Substitutions in a nanobody designed against DksA

The target was the RNA polymerase-binding transcription factor DksA from Kushneria, possibly a single domain of it.

Target sequence: MNERQMALEALRYDLRERLRHYRPERSGTPGGPQPATEDDMTRHLARTRQELERVERTLLRIASGEGEYCARCMMTLDGWQLTADPCTTLCAHCQAQPWHHDSPR

Starting nanobody, numbered sequentially rather than by an antibody scheme: EVQLLESGGGLVQPGGSLRLSCAASGRISGVIAMAWFRQAPGKERELVSEINMNGRTVYADSVKGRFTISRDNSKNTLYLQMNSLKPEDTAVYYCNADEEGYDSEPTYWGQGTLVTVSS

The predicted pose of the binder on its target:
Amino acid sequence: MNERQMALEALRYDLRERLRHYRPERSGTPGGPQPATEDDMTRHLARTRQELERVERTLLRIASGEGEYCARCMMTLDGWQLTADPCTTLCAHCQAQPWHHDSPR
Amino acid sequence: EVQLLESGGGLVQPGGSLRLSCAASGRISGVIAMAWFRQAPGKERELVSEINMNGRTVYADSVKGRFTISRDNSKNTLYLQMNSLKPEDTAVYYCNADEEGYDSEPTYWGQGTLVTVSS
Repeated sequence: MNERQMALEALRYDLRERLRHYRPERSGTPGGPQPATEDDMTRHLARTRQELERVERTLLRIASGEGEYCARCMMTLDGWQLTADPCTTLCAHCQAQPWHHDSPR
Repeated sequence: EVQLLESGGGLVQPGGSLRLSCAASGRISGVIAMAWFRQAPGKERELVSEINMNGRTVYADSVKGRFTISRDNSKNTLYLQMNSLKPEDTAVYYCNADEEGYDSEPTYWGQGTLVTVSS
């Protein structure tokens, strides 16, 4: 848990720094790695914001004592899942279930 | 695919209360969590509270004890009861729905509702 939390805090810092670097009004000209087009830049920023929000949600769950449980079934998340993706929200069983059924009833 | 519409924002004095609503429509069967975020002028958008599909809730430290998130599944509506409001709570509040929590696939955002806490 402490290792997971530390990894997420480091990732949060890195993602925040990436967003600061790609602000168009502040950058003006290329000062570091930049997408080749405006569409690529927009897509990159959107992915970065989405990942930051995912990390912040996970950190909040950890701080509240909820970070170890599947959001669907409440089973404890496996350590291998958390090592592979610290932001894991669903246990392996719930990930394997076809909850996007063609017939939602 | 999921549409979110916030309401309930407004101007209120410190110590007052507001209740925000977020009506969800569309294909909501894949949503695993709903949340409220807020963004104050000149600041990053921050998570305020989240409610998971299993009914469990979490809160940012700054709002614990003052804000309560809830969900009415029969109306597909998310609520945020905000009590003991402070000027620091002034922000645009956004409703968020997360579909499939383990991959980076889609989240949905409302357009926001402004809350101003001022004397």

All structures and outcomes here were computed, and none reflects a measured affinity.

Step 1. Introduced into the starting design, Asn96→Asp and Asp98→Ser in CDR3 produced a predicted loss in binding. The pair moved a negative charge along the loop. Neither version could be placed reliably on the target, so no contact explained the difference. The starting design remained the baseline.

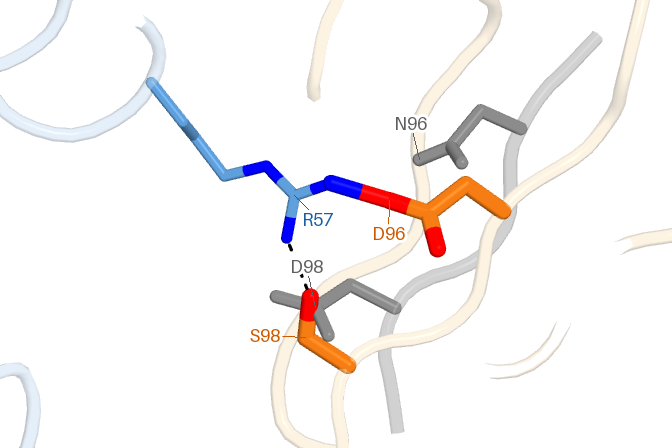
Binder substitutions Asn96→Asp and Asp98→Ser with target Arg57, with old side chains in gray, new ones in orange and target residues in blue. The close-ups each come from a single predicted structure, whose polar contacts are dashed; the text follows the consensus of the predictions, so the two can differ.

Step 2. When Met53→Asp in CDR2 was modeled, the complex was stabilized. A well-defined pose emerged, with Asp53 forming a salt bridge to target Arg72 and a backbone-to-backbone hydrogen bond to target Ala71. A polar side chain probably suited this arginine-bearing loop better than methionine had. Asp53 entered the baseline.

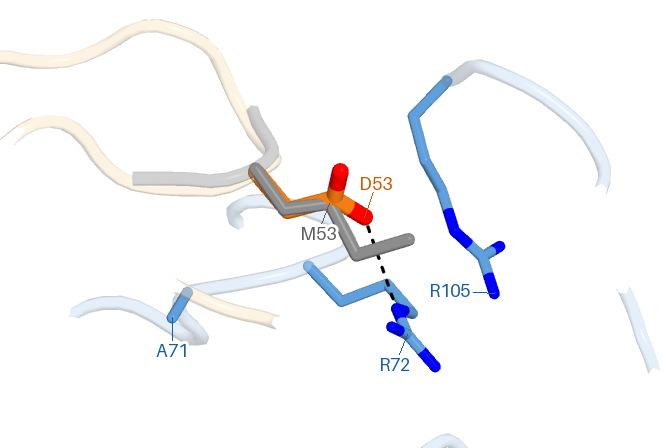
Binder Met53→Asp with target Ala71, Arg72 and Arg105.

Step 3. In this binder, Val58→Ala in CDR2 improved predicted binding. Valine had rested against target Leu60, Ser64 and Glu66, whereas alanine met only Leu60. A gain despite reduced contact suggested that space was tight near the end of the target helix. Ala58 was kept.

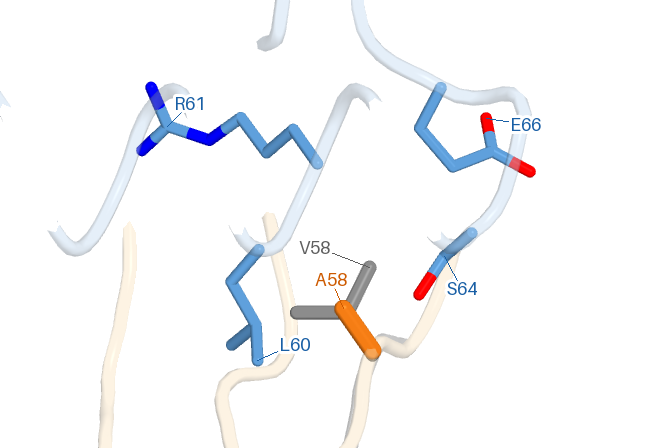
Binder Val58→Ala with target Leu60, Arg61, Ser64 and Glu66.

Step 4. Introduced together, the CDR2 substitutions Glu50→Ser, Asn54→Ile and Tyr59→Val produced a large predicted loss in binding. The pose became uncertain. Glu50 had formed a salt bridge with target Arg61, Asn54 had hydrogen-bonded to the backbone of target Cys70 and Ala71, and Tyr59 had only grazed target Leu60 and Ser64. Removing the charge or the polar amide could each have mattered, but their effects could not be separated. The baseline stood.

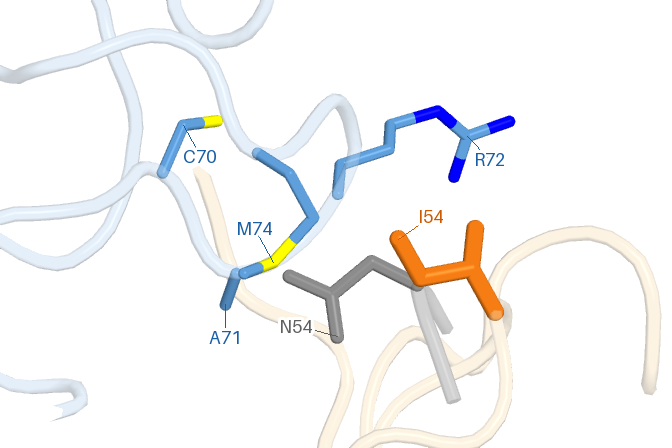
Binder Asn54→Ile with target Cys70, Ala71, Arg72 and Met74.

Step 5. When Ala58→Leu in CDR2 was modeled, the complex was strongly destabilized. Alanine had fitted against target Leu60, but with leucine no reliable pose was found. Alanine, valine and leucine thus fared progressively worse as size increased, consistent with crowding. Ala58 stayed.

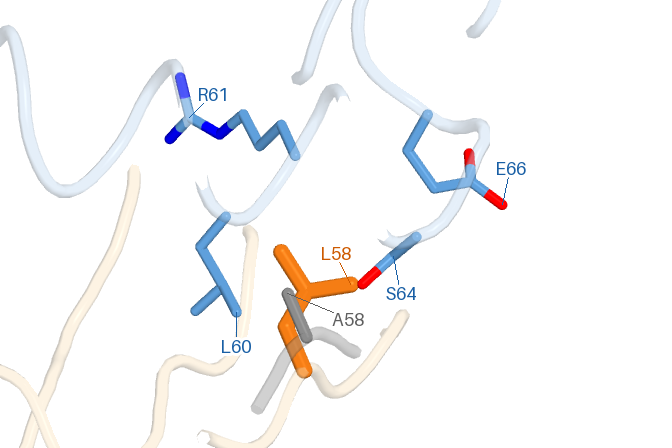
Binder Ala58→Leu with target Leu60, Arg61, Ser64 and Glu66.

Step 6. Combining Ile32→Leu in CDR1, Arg56→Glu in CDR2 and Thr107→Ile in CDR3 impaired predicted binding. Leu32 kept the contact with target Leu90 and added Ala71, while Ile107 newly reached target Gln50. Glu56, however, put a negative charge beside target Glu66, where arginine had made a salt bridge. Repulsion was a plausible cause, though it was not tested alone. None of the substitutions was kept.

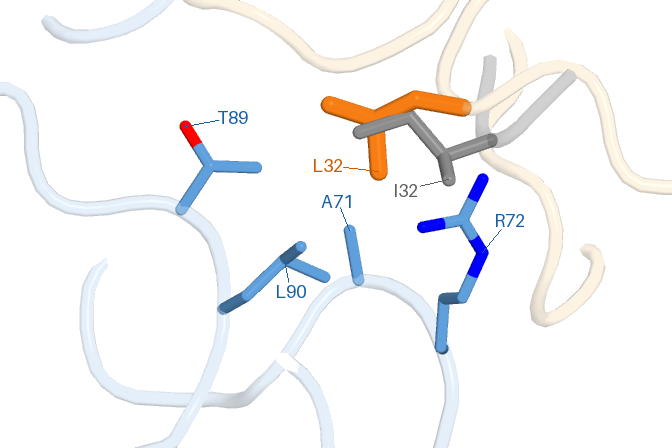
Binder Ile32→Leu with target Ala71, Arg72, Thr89 and Leu90.

Step 7. Introduced into the baseline, Tyr102→Ile in CDR3 produced essentially no net change in predicted binding. Tyrosine had lacked a steady partner, while isoleucine lay against target His101. This added loop contact appeared to be worth little, and Tyr102 was retained.

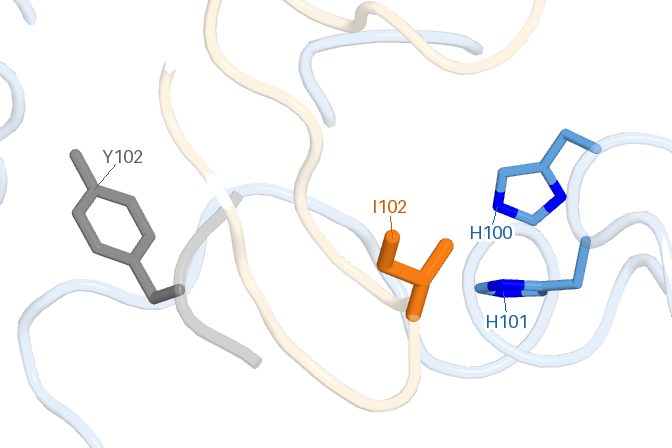
Binder Tyr102→Ile with target His100 and His101, the old binder laid onto the new pose.

Step 8. When Ile32→Val in CDR1 was modeled with Asn52→Thr and Asn54→Ser in CDR2, the complex was stabilized. Val32 and Thr52 preserved contact with target Leu90 and Ala71, respectively. Ser54 kept the hydrogen bonding to the Ala71 backbone, gave up the bond to Cys70, and leaned on Arg72 in place of Met74. Binder Arg56 also gained contact with target Tyr69. Compact side chains may have seated the binder better against this loop, although no single substitution could be credited. All were carried forward.

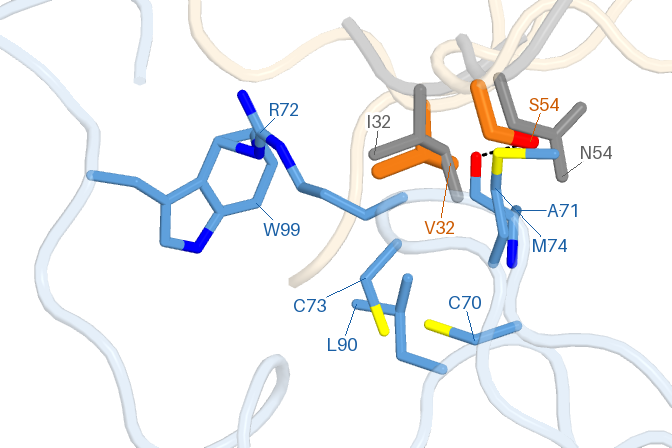
Binder Asn54→Ser and Ile32→Val with target Cys70, Ala71, Arg72, Cys73, Met74, Leu90 and Trp99.

Step 9. In this binder, Ser29→Phe in CDR1, Arg56→Tyr in CDR2 and Thr107→Val in CDR3 together severely impaired predicted binding. Phe29 kept its backbone hydrogen bond to target Arg72 and added contact with Trp99, while position 107 stayed marginal. Tyr56 still touched target Glu66 but lost the salt bridge and traded Tyr69 for Met74. The new aromatic contacts may have been a poor exchange for the charge pair. The baseline was unchanged.

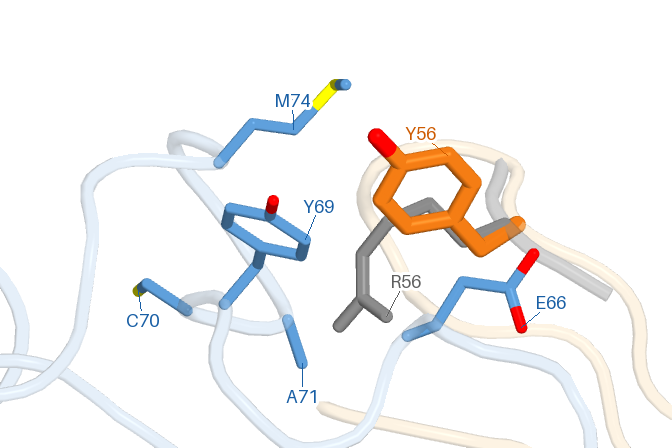
Binder Arg56→Tyr with target Glu66, Tyr69, Cys70, Ala71 and Met74.

Step 10. Introduced alone, Ser54→Phe in CDR2 produced a large predicted loss in binding. Serine had hydrogen-bonded to the backbone of target Ala71 and nestled against Arg72, whereas phenylalanine left the pose unresolved. Asparagine and serine had both been accommodated, and both isoleucine and phenylalanine had appeared in designs that lost the pose, suggesting a need for a small polar side chain. Ser54 stayed.

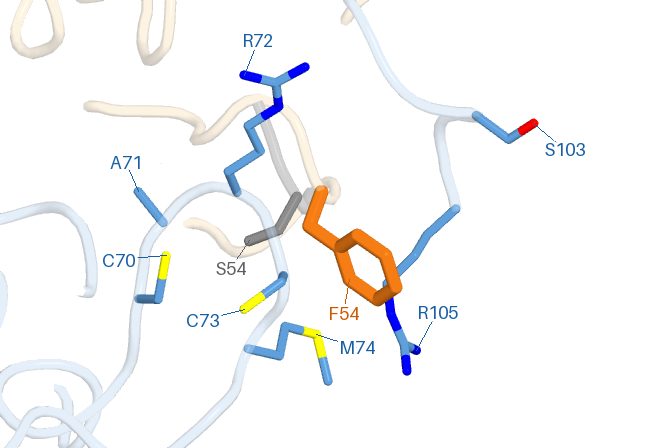
Binder Ser54→Phe with target Cys70, Ala71, Arg72, Cys73, Met74, Ser103 and Arg105.

Step 11. When Ala33→Ser in CDR1 and Pro106→Asn in CDR3 were modeled, the complex was stabilized. Position 33 only brushed target Arg57 and Arg61 before and after, and position 106 had no steady partner in either form. Elsewhere, the backbone of binder Val31 gained a hydrogen bond to target Arg72, and binder Glu105 formed a salt bridge with target Arg54. The benefit was probably indirect, perhaps because removing proline let CDR3 adjust. Both substitutions entered the baseline.

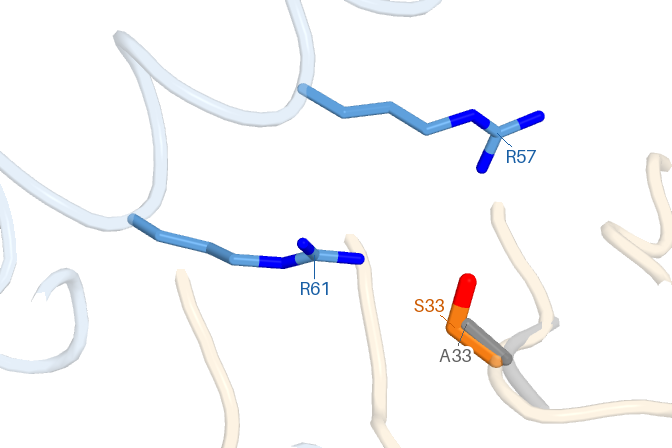
Binder Ala33→Ser with target Arg57 and Arg61.

Step 12. Combining Gly30→Ser and Val32→Trp in CDR1 with Arg56→His in CDR2 greatly impaired predicted binding. Ser30 settled against target Trp99, Trp32 met target Ala71 and Thr89 instead of Leu90, and His56 replaced the salt bridge to target Glu66 with a hydrogen bond. Backbone hydrogen bonds from binder Ser29 and Val31 to target Arg72, and from binder Asp53 to target Ala71, disappeared. The bulky tryptophan may have displaced the loops, but the lost charge could also have contributed. The set was discarded.

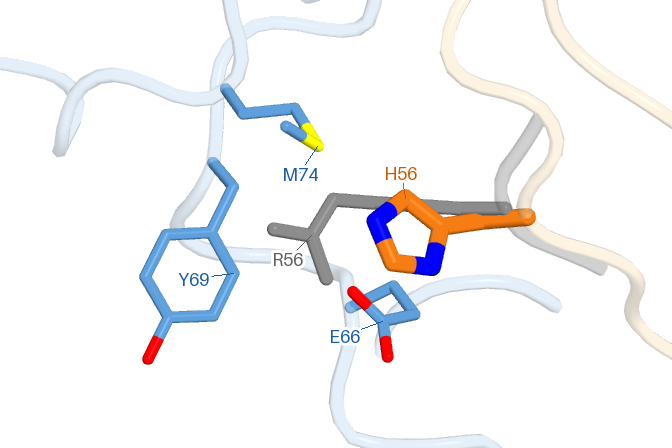
Binder Arg56→His with target Glu66, Tyr69 and Met74.

Step 13. Introduced into the baseline, Gly30→Asp in CDR1 and Glu100→Phe in CDR3 produced no appreciable change in predicted binding. Asp30 lay against target Trp99 and hydrogen-bonded to target His100, where glycine had made little contact. Phe100 exchanged glutamate's hydrogen bond and packing at target Thr89 for a hydrophobic contact with Leu90. Gains and losses may have canceled, and neither substitution was kept.

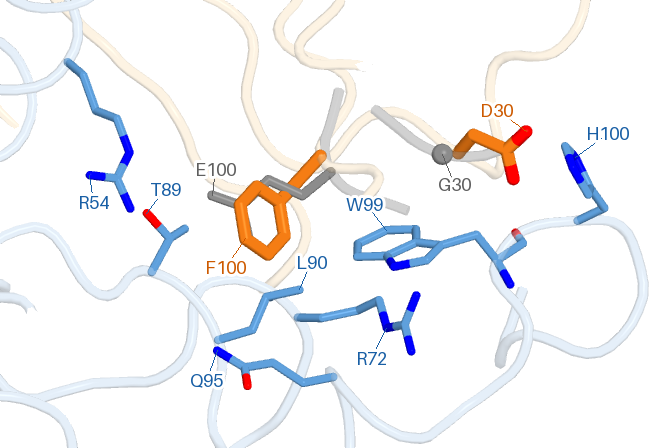
Binder Glu100→Phe and Gly30→Asp with target Arg54, Arg72, Thr89, Leu90, Gln95, Trp99 and His100.

Step 14. When Asp53→His in CDR2 and Asp98→Tyr in CDR3 were modeled, the complex was stabilized. His53 kept the backbone bond to target Ala71 and, in place of the salt bridge, lay along Arg72 and hydrogen-bonded to its backbone. Tyr98, like the aspartate, contacted target Arg57. Binder Ser54 gained a bond to the backbone of target Cys70, while binder Glu100 let go of target Thr89. Rings can pack well against arginine, which may explain why neither negative charge was needed. Both substitutions were adopted.

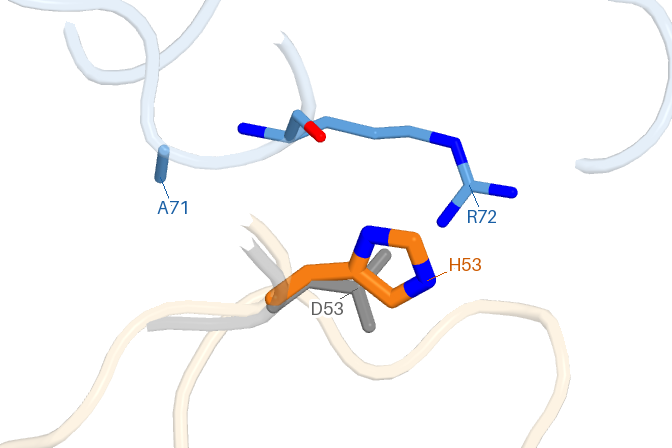
Binder Asp53→His with target Ala71 and Arg72.

Step 15. In this binder, His53→Gln in CDR2 had essentially no effect on predicted binding. Glutamine preserved the backbone bond to target Ala71, hydrogen-bonded to and rested on Arg72, and reached Trp99, while binder Asn96 lost a hydrogen bond to target Arg57. Position 53 therefore seemed to accept varied polar side chains, with no requirement for a ring. His53 stayed.

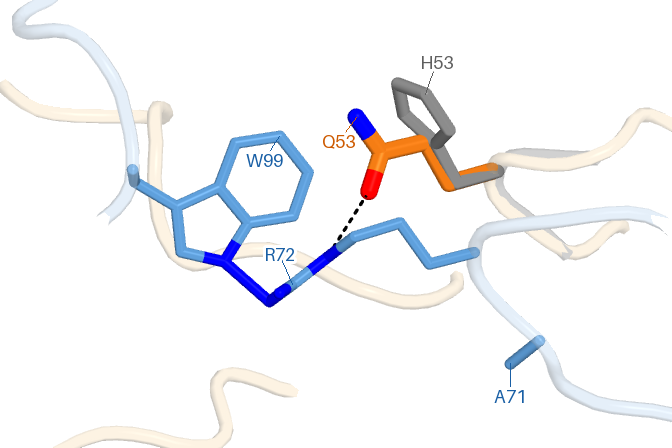
Binder His53→Gln with target Ala71, Arg72 and Trp99.

Step 16. Introduced into the baseline, Tyr108→Phe in CDR3 left predicted binding about the same. Neither ring engaged the target steadily, so the hydroxyl apparently had little role at the interface. Tyr108 was retained.

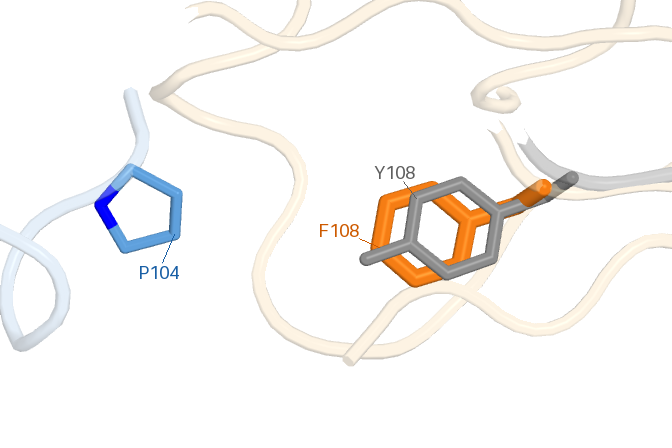
Binder Tyr108→Phe with target Pro104.

Step 17. When Gly30→Asp in CDR1 was modeled with Gly101→Thr and Asp103→Gly in CDR3, the complex was destabilized. Asp30 contacted target Trp99 and bonded through its backbone to target Arg72. Thr101 lost glycine's faint contact with target His100, and position 103 remained unengaged. Hydrogen bonds from binder Ser54 to the target Cys70 backbone and from binder Asn96 to target Arg57 were lost. Moving a glycine may have reshaped CDR3, but the contacts did not identify a cause. The baseline stood.

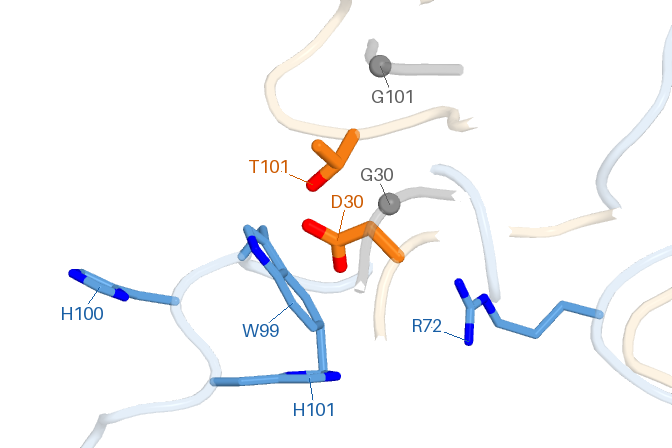
Binder Gly30→Asp and Gly101→Thr with target Arg72, Trp99, His100 and His101.

Step 18. Combining Asp103→Asn, Glu105→Tyr and Asn106→Asp in CDR3 improved predicted binding. Asn103 had no steady partner. Tyr105 replaced a salt bridge to target Arg54 with packing against Arg54 and Gln50, and Asp106 turned a glancing contact with Gln50 into a hydrogen bond. Binder Ser33 and Tyr98 gained hydrogen bonds to target Arg57 and Arg54, respectively, while the backbone of binder Tyr59 lost one to target Ser64. Broader engagement of the target helix probably accounted for the gain, and all three substitutions were kept.

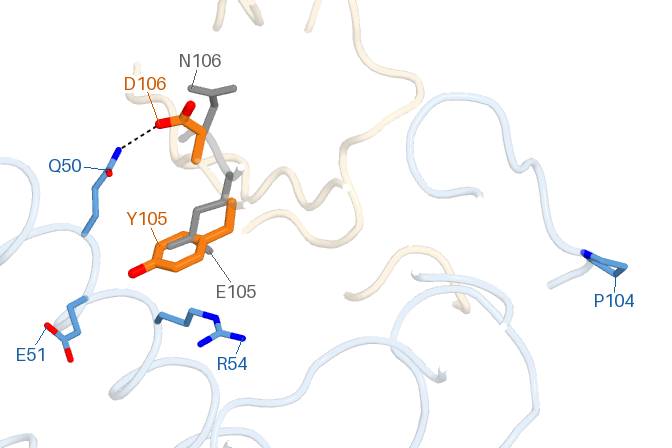
Binder Glu105→Tyr and Asn106→Asp with target Gln50, Glu51, Arg54 and Pro104.

The design from step 18 was the best overall, with a confidently modeled interface and far better predicted binding than the start.

Final sequence: EVQLLESGGGLVQPGGSLRLSCAASGRISGVVSMAWFRQAPGKERELVSEITHSGRTAYADSVKGRFTISRDNSKNTLYLQMNSLKPEDTAVYYCNAYEEGYNSYDTYWGQGTLVTVSS

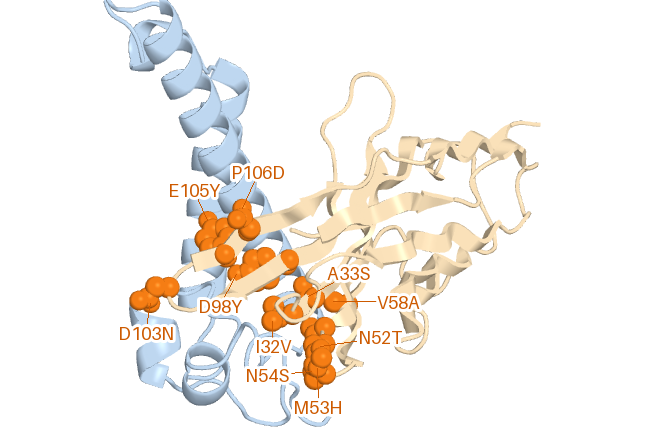
The whole final complex, with the target in pale blue, the binder in pale orange and side chains that differ from the start as orange spheres.

The predictions favored a binder that spanned the target's arginine-rich helix and the loop around Ala71 and Arg72. At the loop, they favored backbone hydrogen bonding supported by a small polar residue at binder position 54 and a polar one, such as histidine or glutamine, at 53. Binder Ser29 also held target Arg72 through its backbone, and compact Thr52 and Val32 met target Ala71 and Leu90. A positive charge at binder position 56 appeared to suit target Glu66, since every design replacing that arginine fared worse, though always alongside other substitutions.

Along the helix, the favored design paired binder Glu50 with target Arg57 and Arg61, and binder Glu100 with target Arg54. Binder tyrosines at 98 and 105 lay against the helix arginines. Binder Ser33 and Asn96 hydrogen-bonded to target Arg57, Asp106 to target Gln50, and Thr107 and framework Trp109 to target Glu53. Target Leu60 was covered by the binder's framework Leu47 and by position 58, where alanine did best.

The clearest things to avoid, according to the predictions, were bulk at binder position 58 and a large hydrophobic residue at 54. Tryptophan at 32 and a negative charge at 56 were also suspect, on less direct evidence. The conservative or hydrophobic swaps tried at binder positions 102 and 108 offered no predicted benefit.